# Mutating a minibinder against 1,4-dihydroxy-6-naphthoate synthase

The target is 1,4-dihydroxy-6-naphthoate synthase from Marininema halotolerans, possibly a single domain of it.

Target sequence: MIYDELYCKLFVDANIDFDQLVNIITKKTNGKKGFFGSITTNCCDMSLMTNDDYNCIKKHTKGKGSFLYFRYFLEIDPVESCAQATYIDEIGKLLQSLDSSGFRAVAACDFEEELPNQGFFL

Starting binder, 88 residues: EIYIDEEDKEKIKPIRKKLRKFLRFLKKNGLIKEFDKILSDKEIAEKFGFNDKDIKVAKDFWEKYIKGSPKSYSTDFMISDYRLKYLQ

Folding the sequences together gives this model.
Amino acid sequence: MIYDELYCKLFVDANIDFDQLVNIITKKTNGKKGFFGSITTNCCDMSLMTNDDYNCIKKHTKGKGSFLYFRYFLEIDPVESCAQATYIDEIGKLLQSLDSSGFRAVAACDFEEELPNQGFFL
Amino acid sequence: EIYIDEEDKEKIKPIRKKLRKFLRFLKKNGLIKEFDKILSDKEIAEKFGFNDKDIKVAKDFWEKYIKGSPKSYSTDFMISDYRLKYLQ
């Protein structure tokens, strides 16, 4: 399927600080670290952001909306000329890698159905 | 919750990615209130890939939807209803 918008907001719940999480994601993706939480891979331009809606109580709420209150999120766009399928695959691998390290992660995007667990790794 | 007109969503589509990059740059440098001033600098605008038409579209969108927002400026022009999708 072809998607008009490939922007992905990938929420991450982690009790480590911003710079520590940037370093972990950079290593997991074999990416290139830039300024202020910027991480670039072959197919993904990523930026780690602190979530202004972070709520340490609401992130434990029952239901699928709990991820909206996680401490961080990545804003992800495809690198120029990257194939859509490769971009989506890299996001799926990132989700699985974060899950394997014990971080809860959820991808909010238009291509959730193409992702493992529909982007939900709670 | 910000409600964006469908016509305005169509206008912003061609520039969504570069506008997100520009807003992200401003937010991370504490310059979000300087949006209009900084985008009016032709050298900076060209660095982010904005032509004159893009600048007008971006400034109109900023004025209507972003400038007055009390929450953190969202770079999500996006999957605009993702919160509703998951909160219901």
């Amino acid at each position: 399927m072809i998607y008009d918008e490939l922007y992905c907001k990938l929420f991450v719940d982690a009790n480590i600080d911003f710079d520590q999480l940037v370093n972990i994601i950079t290593k997991k993706t074999n990416g290139k670290k830039g300024f202020f939480g910027s991480i670039t891979t072959n197919c993904c331009d990523m930026s780690l952001m602190t979530n202004d809606d972070y709520n340490c109580i609401k992130k434990h709420t029952k239901g699928k909306g709990s991820f909206l209150y996680f401490r961080y999120f990545l804003e992800i766009d495809p690198v120029e000329s990257c194939a859509q399928a490769t971009y989506i695959d890299e996001i799926g691998k990132l989700l699985q890698s974060l899950d394997s390290s014990g971080f809860r992660a959820v991808a909010a995007c238009d291509f959730e159905e193409e992702l493992p667990n529909q982007g939900f790794f709670l | 919750e910000i409600y964006i007109d469908e016509e305005d969503k169509e206008k912003i589509k061609p520039i969504r990615k570069k506008l997100r990059k520009f807003l992200r740059f401003l937010k991370k440098n504490g310059l979000i209130k300087e949006f209009d001033k900084i985008l009016s600098d032709k050298e900076i605008a060209e660095k982010f890939g904005f032509n004159d038409k893009d600048i007008k579209v971006a400034k109109d969108f900023w004025e209507k939807y972003i400038k007055g927002s009390p929450k953190s400026y969202s770079t999500d022009f996006m999957i605009s209803d993702y919160r509703l999708k998951y909160l219901q």

The site combines acidic residues (target D4, E5, D53, E75, D77 and E112) with nonpolar and aromatic surfaces (target Y7, F36, M49, L68 and F120) and the basic target K9. The binder meets it with a lysine- and arginine-rich stretch from K13 to K28, largely in helix 2, and with a C-terminal segment from K71 to L87.

All structures and binding changes here come from computation, not from laboratory measurement. Each trial mutates the best design so far, called the template, and is compared with it.

## Trial 1: K71N/M78K

Binder K71, in a loop, forms a salt bridge with target D53, while M78 in helix 6 has no stable contact. Under K71N/M78K, the predicted affinity moves downward. The variant cannot be placed reliably on the target. Losing the salt bridge or adding a charge at 78 could be responsible, and neither mutation is kept.

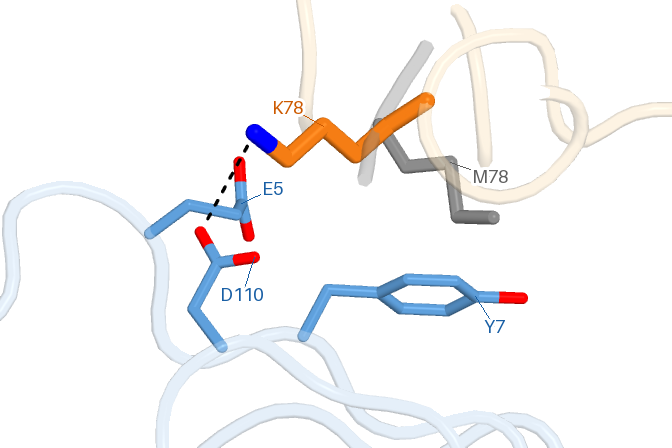
M78K beside target E5, Y7 and D110, with the old side chain in gray, the new one in orange and target residues in blue. Throughout, dashed lines are the polar contacts of just the one model drawn; the text counts only contacts that most of the models share.

## Trial 2: E1M/M78F

Neither E1, at the binder's N terminus, nor M78 holds a steady contact with the target. E1M/M78F is predicted to strengthen binding, and the variant becomes the template.

M1 makes no lasting contact, but F78 packs against target Y7. Binder T75 and D76 stop packing against target E75 and K9, respectively. The pairing of two aromatic rings is a plausible source of the gain, although a contribution from E1M cannot be excluded.

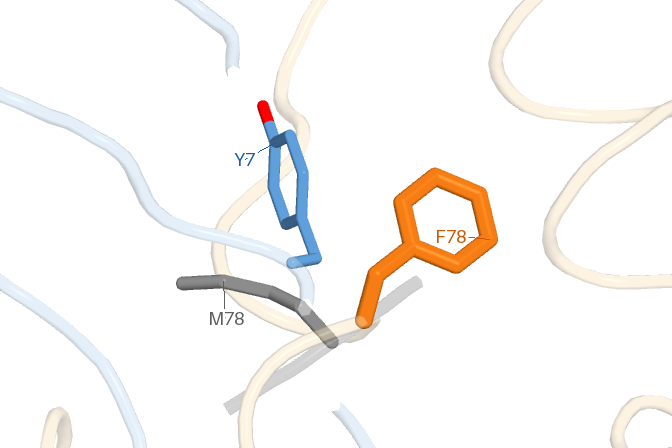
M78F beside target Y7.

## Trial 3: F78L/Y86F

Binder F78 rests on target Y7, and Y86 in helix 7 lies against target K64, F67 and F120. Scoring F78L/Y86F suggests poorer binding, so the template stands.

F86 keeps the same partners, whereas L78 leaves Y7 and only grazes target E5. Binder R16 loses its hydrogen bond to the backbone of target D4, and R24 gains a salt bridge with target D77. The lost ring packing is the likelier cause, but the missing hydroxyl at 86 may also matter.

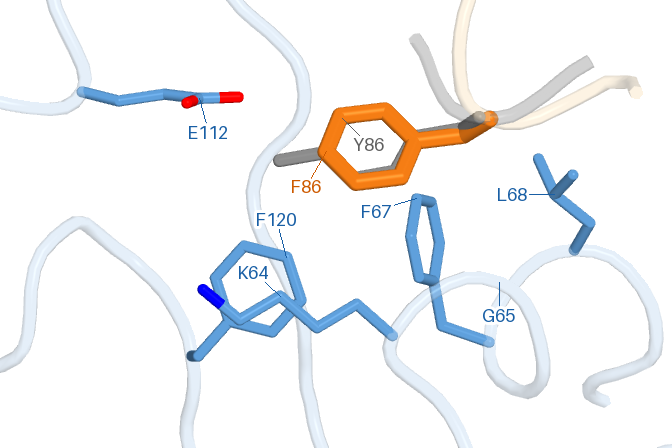
Y86F among target K64, G65, F67, L68, E112 and F120.

## Trial 4: R20W/D76V

Binder R20 in helix 2 forms salt bridges with target E5 and D77 and packs on Y7. Binder D76 in helix 6 pairs with target K9. According to the prediction, the R20W/D76V variant binds worse than the template, and it is set aside.

The binder adopts a different pose, in which W20 hydrogen-bonds to target E5 and packs on E5 and Y7, while V76 has no stable partner. Tryptophan's bulk probably cannot make up for the charge pairs removed at these two positions.

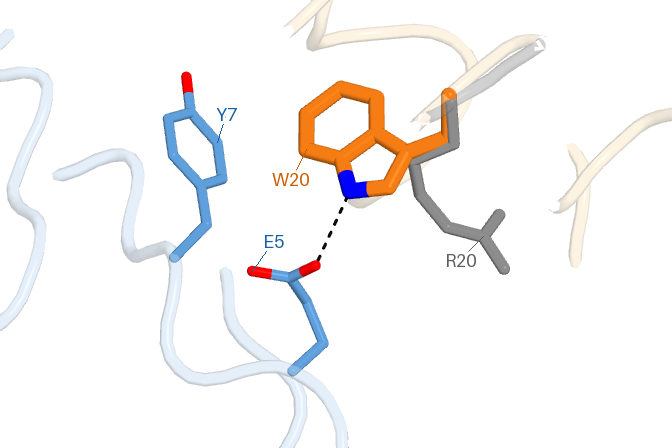
R20W near target E5 and Y7, with the old binder laid onto the new pose.

## Trial 5: K28M/F78P

Binder K28 in helix 2 hydrogen-bonds to target S47 and the backbone of F36, and packs against F36 and M49. Binder F78 contacts target Y7. Under K28M/F78P, the computed affinity falls, and the template stays.

No dependable pose emerges. Methionine lacks lysine's hydrogen-bonding amino group, and proline both removes the aromatic ring and may distort helix 6. Either could explain the result.

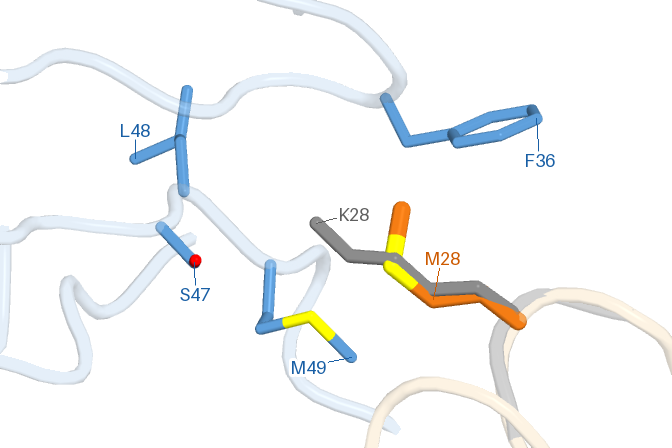
K28M beside target F36, S47, L48 and M49.

## Trial 6: K27S/K85Y

Binder K27 in helix 2 packs on target M49 and pairs with D52, while K85 in helix 7 pairs with target E112. K27S/K85Y weakens binding in the model and is discarded.

The variant's placement is too uncertain for its contacts to be read. Both mutations remove a positive charge facing an acidic residue, which may be the cost.

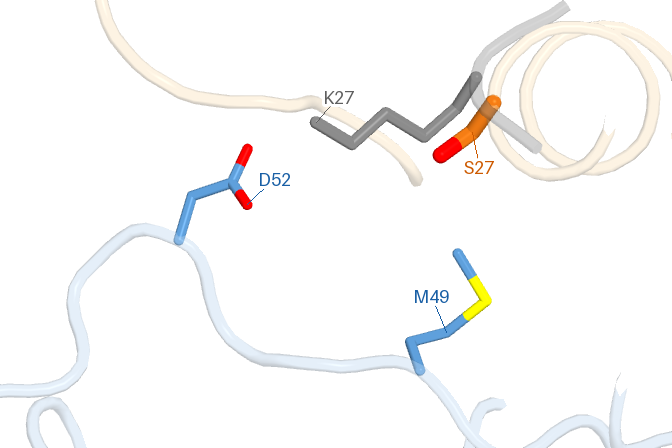
K27S beside target M49 and D52.

## Trial 7: D76Q

This mutation replaces the binder aspartate that forms a salt bridge with target K9. Scoring D76Q suggests poorer binding, so D76 stays.

Q76 finds no steady partner. Binder K13 and R16 also let go of target D4, although new packing appears at target D52 and E112. Glutamine is polar but neutral, so this result, like the one with valine, suggests that position 76 benefits from a negative charge opposite K9.

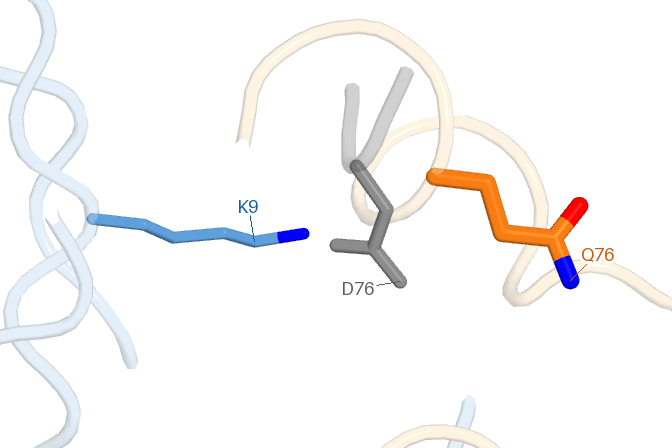
D76Q beside target K9.

## Trial 8: K13Y/I79L

Binder K13 in helix 1 forms a salt bridge with target D4, and the loop residue I79 packs on target Y7 and C109. According to the prediction, the K13Y/I79L variant binds about as well as the template, which is retained.

Y13 hydrogen-bonds to the backbone of target D4, and L79 adds target A108 to the earlier packing. Binder K17, D76 and F78 gain packing, while R16 loses its salt bridge to target D4 and its packing on E5. These gains and losses may simply cancel.

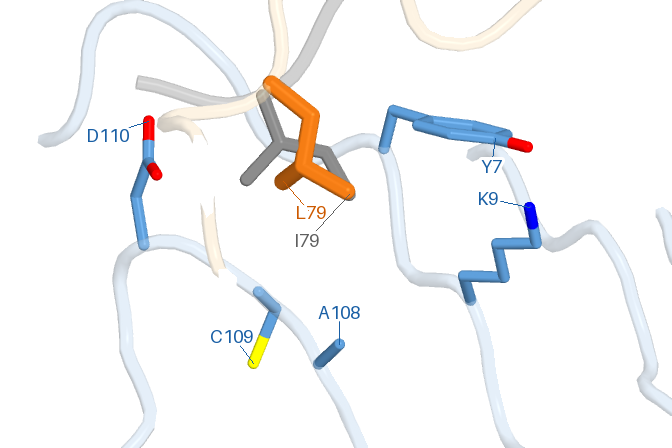
I79L among target Y7, K9, A108, C109 and D110.

## Trial 9: R24N/L87E

Binder R24 in helix 2 lies across target S47, M49 and E75 and forms a salt bridge with E75. Binder L87, near the C terminus, just brushes target L68. Under R24N/L87E, the predicted affinity declines, and neither mutation is kept.

N24 retains only packing on target M49 and a hydrogen bond to E75, while E87 lies against target L68. Binder K17 and R20 gain salt bridges with target D45 and E75, respectively, but K13 and R16 lose theirs with D4. Asparagine probably lacks the reach and charge needed here, and glutamate may be a poor neighbor for leucine.

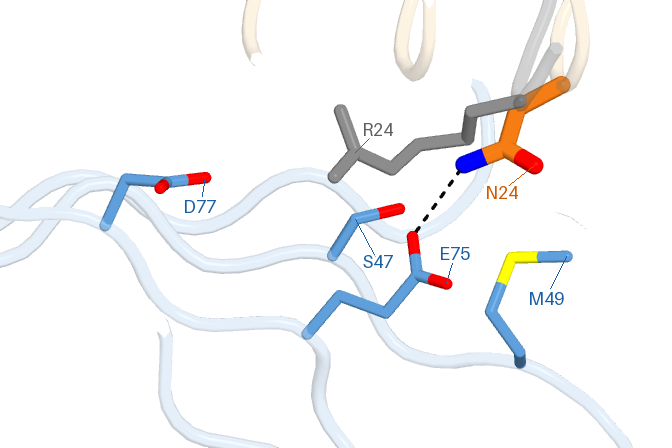
R24N beside target S47, M49, E75 and D77.

## Trial 10: K13L

Here binder K13, the partner of target D4, changes alone. K13L is expected to weaken binding, and the template is unchanged.

L13 makes no stable contact. Binder R16 also loses its salt bridge with target D4, and K17 its packing on target D77. Since the variant carrying Y13 holds level, position 13 may need a polar group that reaches D4, though not necessarily a charged one.

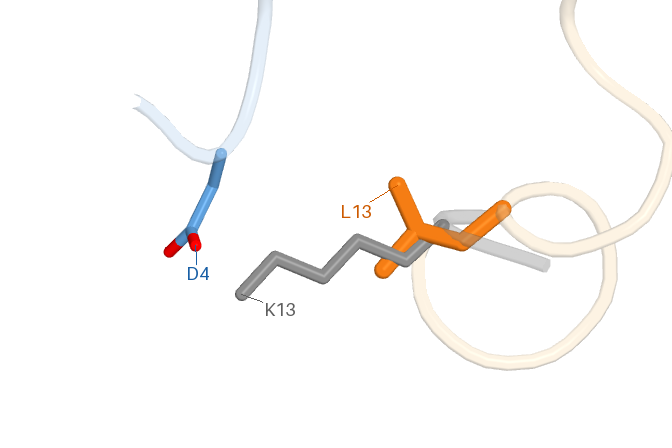
K13L beside target D4.

## Trial 11: R16K/R20P

Binder R16 in helix 2 forms salt bridges with target D4 and E5, hydrogen-bonds to the D4 backbone and packs on E5. Binder R20 engages target E5, Y7 and D77. Scoring R16K/R20P suggests poorer binding, and the pair is dropped.

The pose shifts, and neither new residue holds a contact. Binder R24 moves from target M49 toward Y7 and D77, while K13 and K17 lose contacts. Proline may disrupt the helix, so this trial cannot show whether lysine alone would serve at 16.

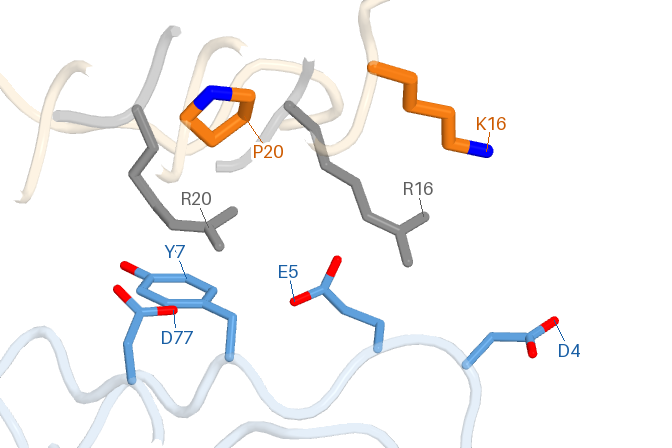
R16K and R20P near target D4, E5, Y7 and D77.

## Trial 12: K28Y/Y73K

Binder K28 contacts target F36, S47 and M49, while the loop residue Y73 packs on target M49 and hydrogen-bonds to E75. The K28Y/Y73K variant is predicted to bind worse than the template and is not adopted.

Y28 keeps the packing and hydrogen-bonds to the backbones of target F36 and L48, but misses S47. K73 has no steady partner. The loss may come from either position.

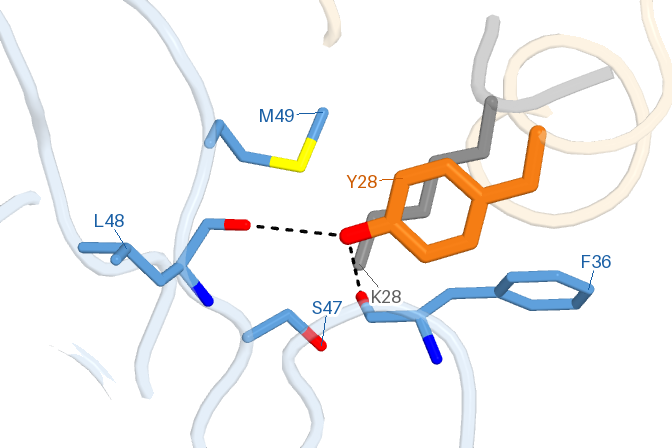
K28Y beside target F36, S47, L48 and M49.

## Trial 13: F78V

Binder F78, which packs on target Y7, now changes alone. Under F78V, the modelled affinity moves downward, so phenylalanine stays.

V78 still touches target Y7, but binder R16 loses its hydrogen bond to the target D4 backbone. Valine offers less surface and favors helices less, either of which could matter. The preference for a large ring also fits the variants carrying lysine, leucine or proline here.

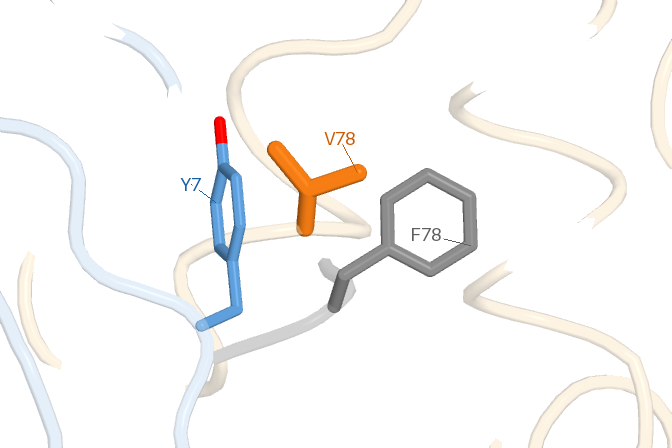
F78V beside target Y7.

## Trial 14: S80Y/R83W

The binder's loop residue S80 hydrogen-bonds to target D110 through both backbone and side chain. R83 in helix 7 has no stable contact in this template. S80Y/R83W weakens predicted binding and is set aside.

The pose shifts, W83 packs on target L68, and Y80 loses the grip on D110. A small hydroxyl side chain probably suits this close approach better than a bulky ring, though tryptophan may also drive the shift.

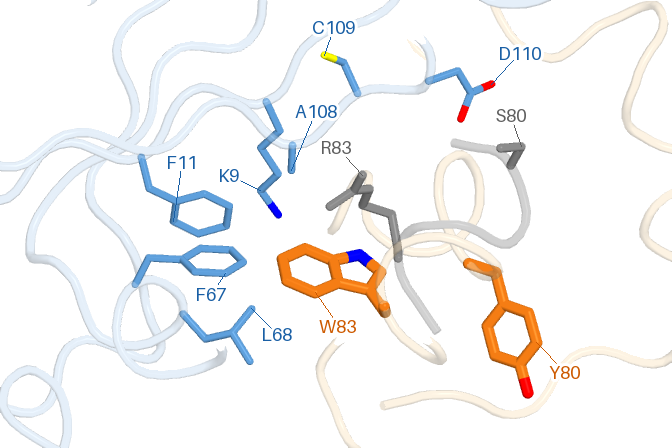
S80Y and R83W near target K9, F11, F67, L68, A108, C109 and D110.

## Trial 15: R24P/K85E

Binder R24 pairs with target E75 and packs on S47 and M49, while binder K85 pairs with target E112. Scoring R24P/K85E suggests much poorer binding, and the template stands.

The model finds no trustworthy pose. Proline removes a salt bridge and may kink helix 2, while glutamate at 85 could repel target E112. Their effects cannot be separated.

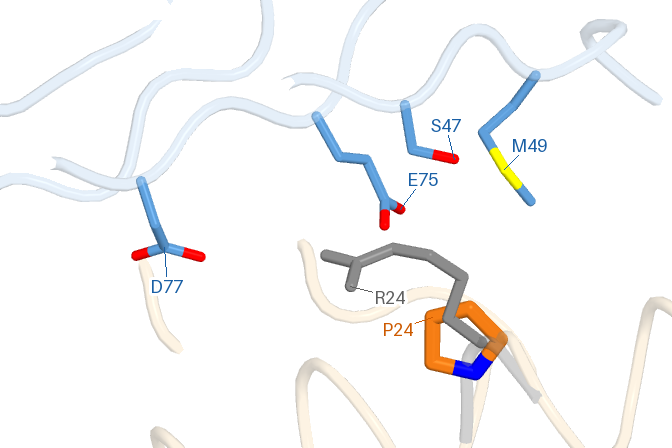
R24P near target S47, M49, E75 and D77, with the variant laid onto the earlier design's pose.

## Trial 16: K28L/T75K

Binder K28 hydrogen-bonds to target F36 and S47, and T75 in helix 6 both hydrogen-bonds to and packs on target Y7. According to the prediction, the K28L/T75K variant binds far worse than the template, so it is discarded.

Its position on the target is unresolved. Leucine cannot supply the side-chain hydrogen bonds at 28, and a long lysine may fit poorly where threonine sits against Y7.

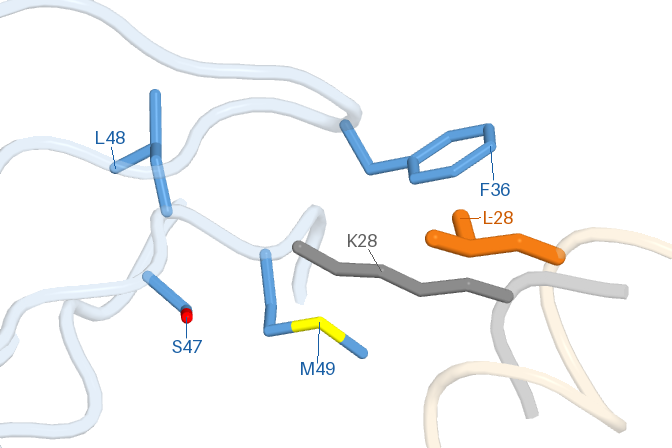
K28L beside target F36, S47, L48 and M49.

## Trial 17: S69L

Binder S69 lies in a loop and has no steady contact with the target. Under S69L, the predicted affinity rises sharply, and this variant becomes the template.

L69 makes no stable target contact either. Elsewhere, binder R24 gains a salt bridge with target D77, K27 switches from target D52 to E75, and the backbone of S72 hydrogen-bonds to target K9. The effect appears indirect. Leucine may settle the loop into a more favorable shape, but the contacts do not establish this.

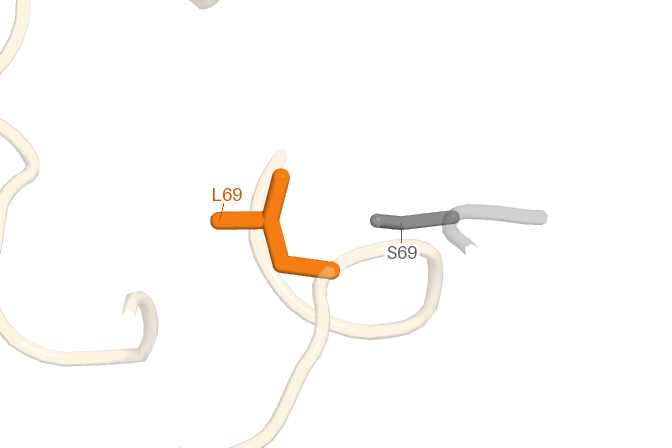
S69L, with no target residue close enough to be drawn.

## Trial 18: N51S/Y73R

Binder N51 is a loop residue without a stable target contact, and Y73 now hydrogen-bonds to target D53. N51S/Y73R is predicted to strengthen binding, and both mutations are carried forward.

S51 has no steady partner, while R73 forms a salt bridge with target D53. Upgrading a hydrogen bond to a charge pair is the likely benefit, although N51S is not tested alone. Charge by itself may not suffice, since K73 finds no partner in the earlier template.

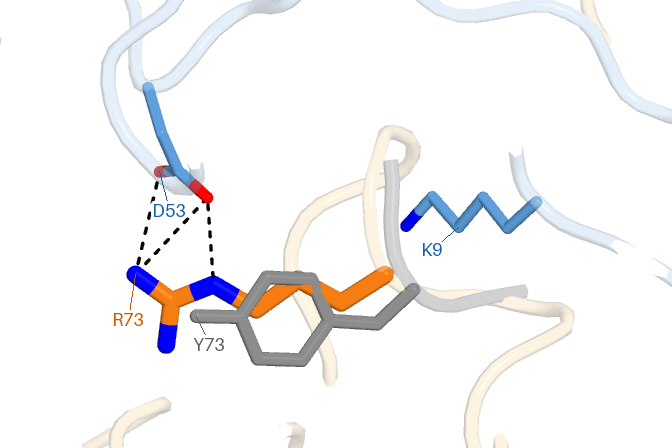
Y73R near target K9 and D53.

## The resulting design

The best design carries E1M/N51S/S69L/Y73R/M78F. It is predicted to bind far better than the starting binder, with a confidently modelled interface.

Final sequence: MIYIDEEDKEKIKPIRKKLRKFLRFLKKNGLIKEFDKILSDKEIAEKFGFSDKDIKVAKDFWEKYIKGLPKSRSTDFFISDYRLKYLQ

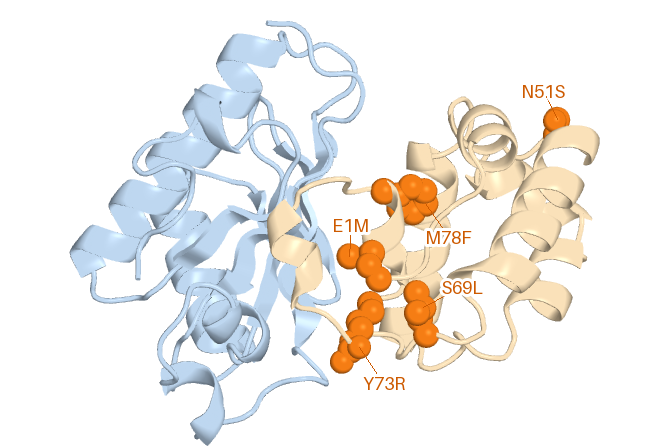
The whole final complex, with the target in pale blue, the binder in pale orange and side chains that differ from the start as orange spheres.

## What this target wants from a binder

The predictions favor long, basic side chains opposite the target's acidic residues. Binder K13 and R16 meet target D4, R16 and R20 meet E5, R20 and R24 meet D77, and R24 and K27 meet E75. Binder R73 pairs with target D53, and R83 with target E112 in the final model. At binder position 28, lysine combines packing on target F36 and M49 with hydrogen bonds to S47 and the nearby backbone.

The C-terminal segment needs more varied chemistry: an acid at 76 for target K9, small hydroxyl side chains at 75 and 80 for target Y7 and D110, and an aliphatic residue at 79 for target Y7, A108 and C109. Phenylalanine at 78 and leucine at 69 are also favored, although neither holds a steady target contact in the final model.

The predictions disfavor neutralizing D76, putting leucine at 13 and shrinking F78. With less certainty, because the mutations come in pairs, they also disfavor proline in the contacting helices, bulky replacements at 75 and 80, and removing the positive charges along helix 2 or at 85.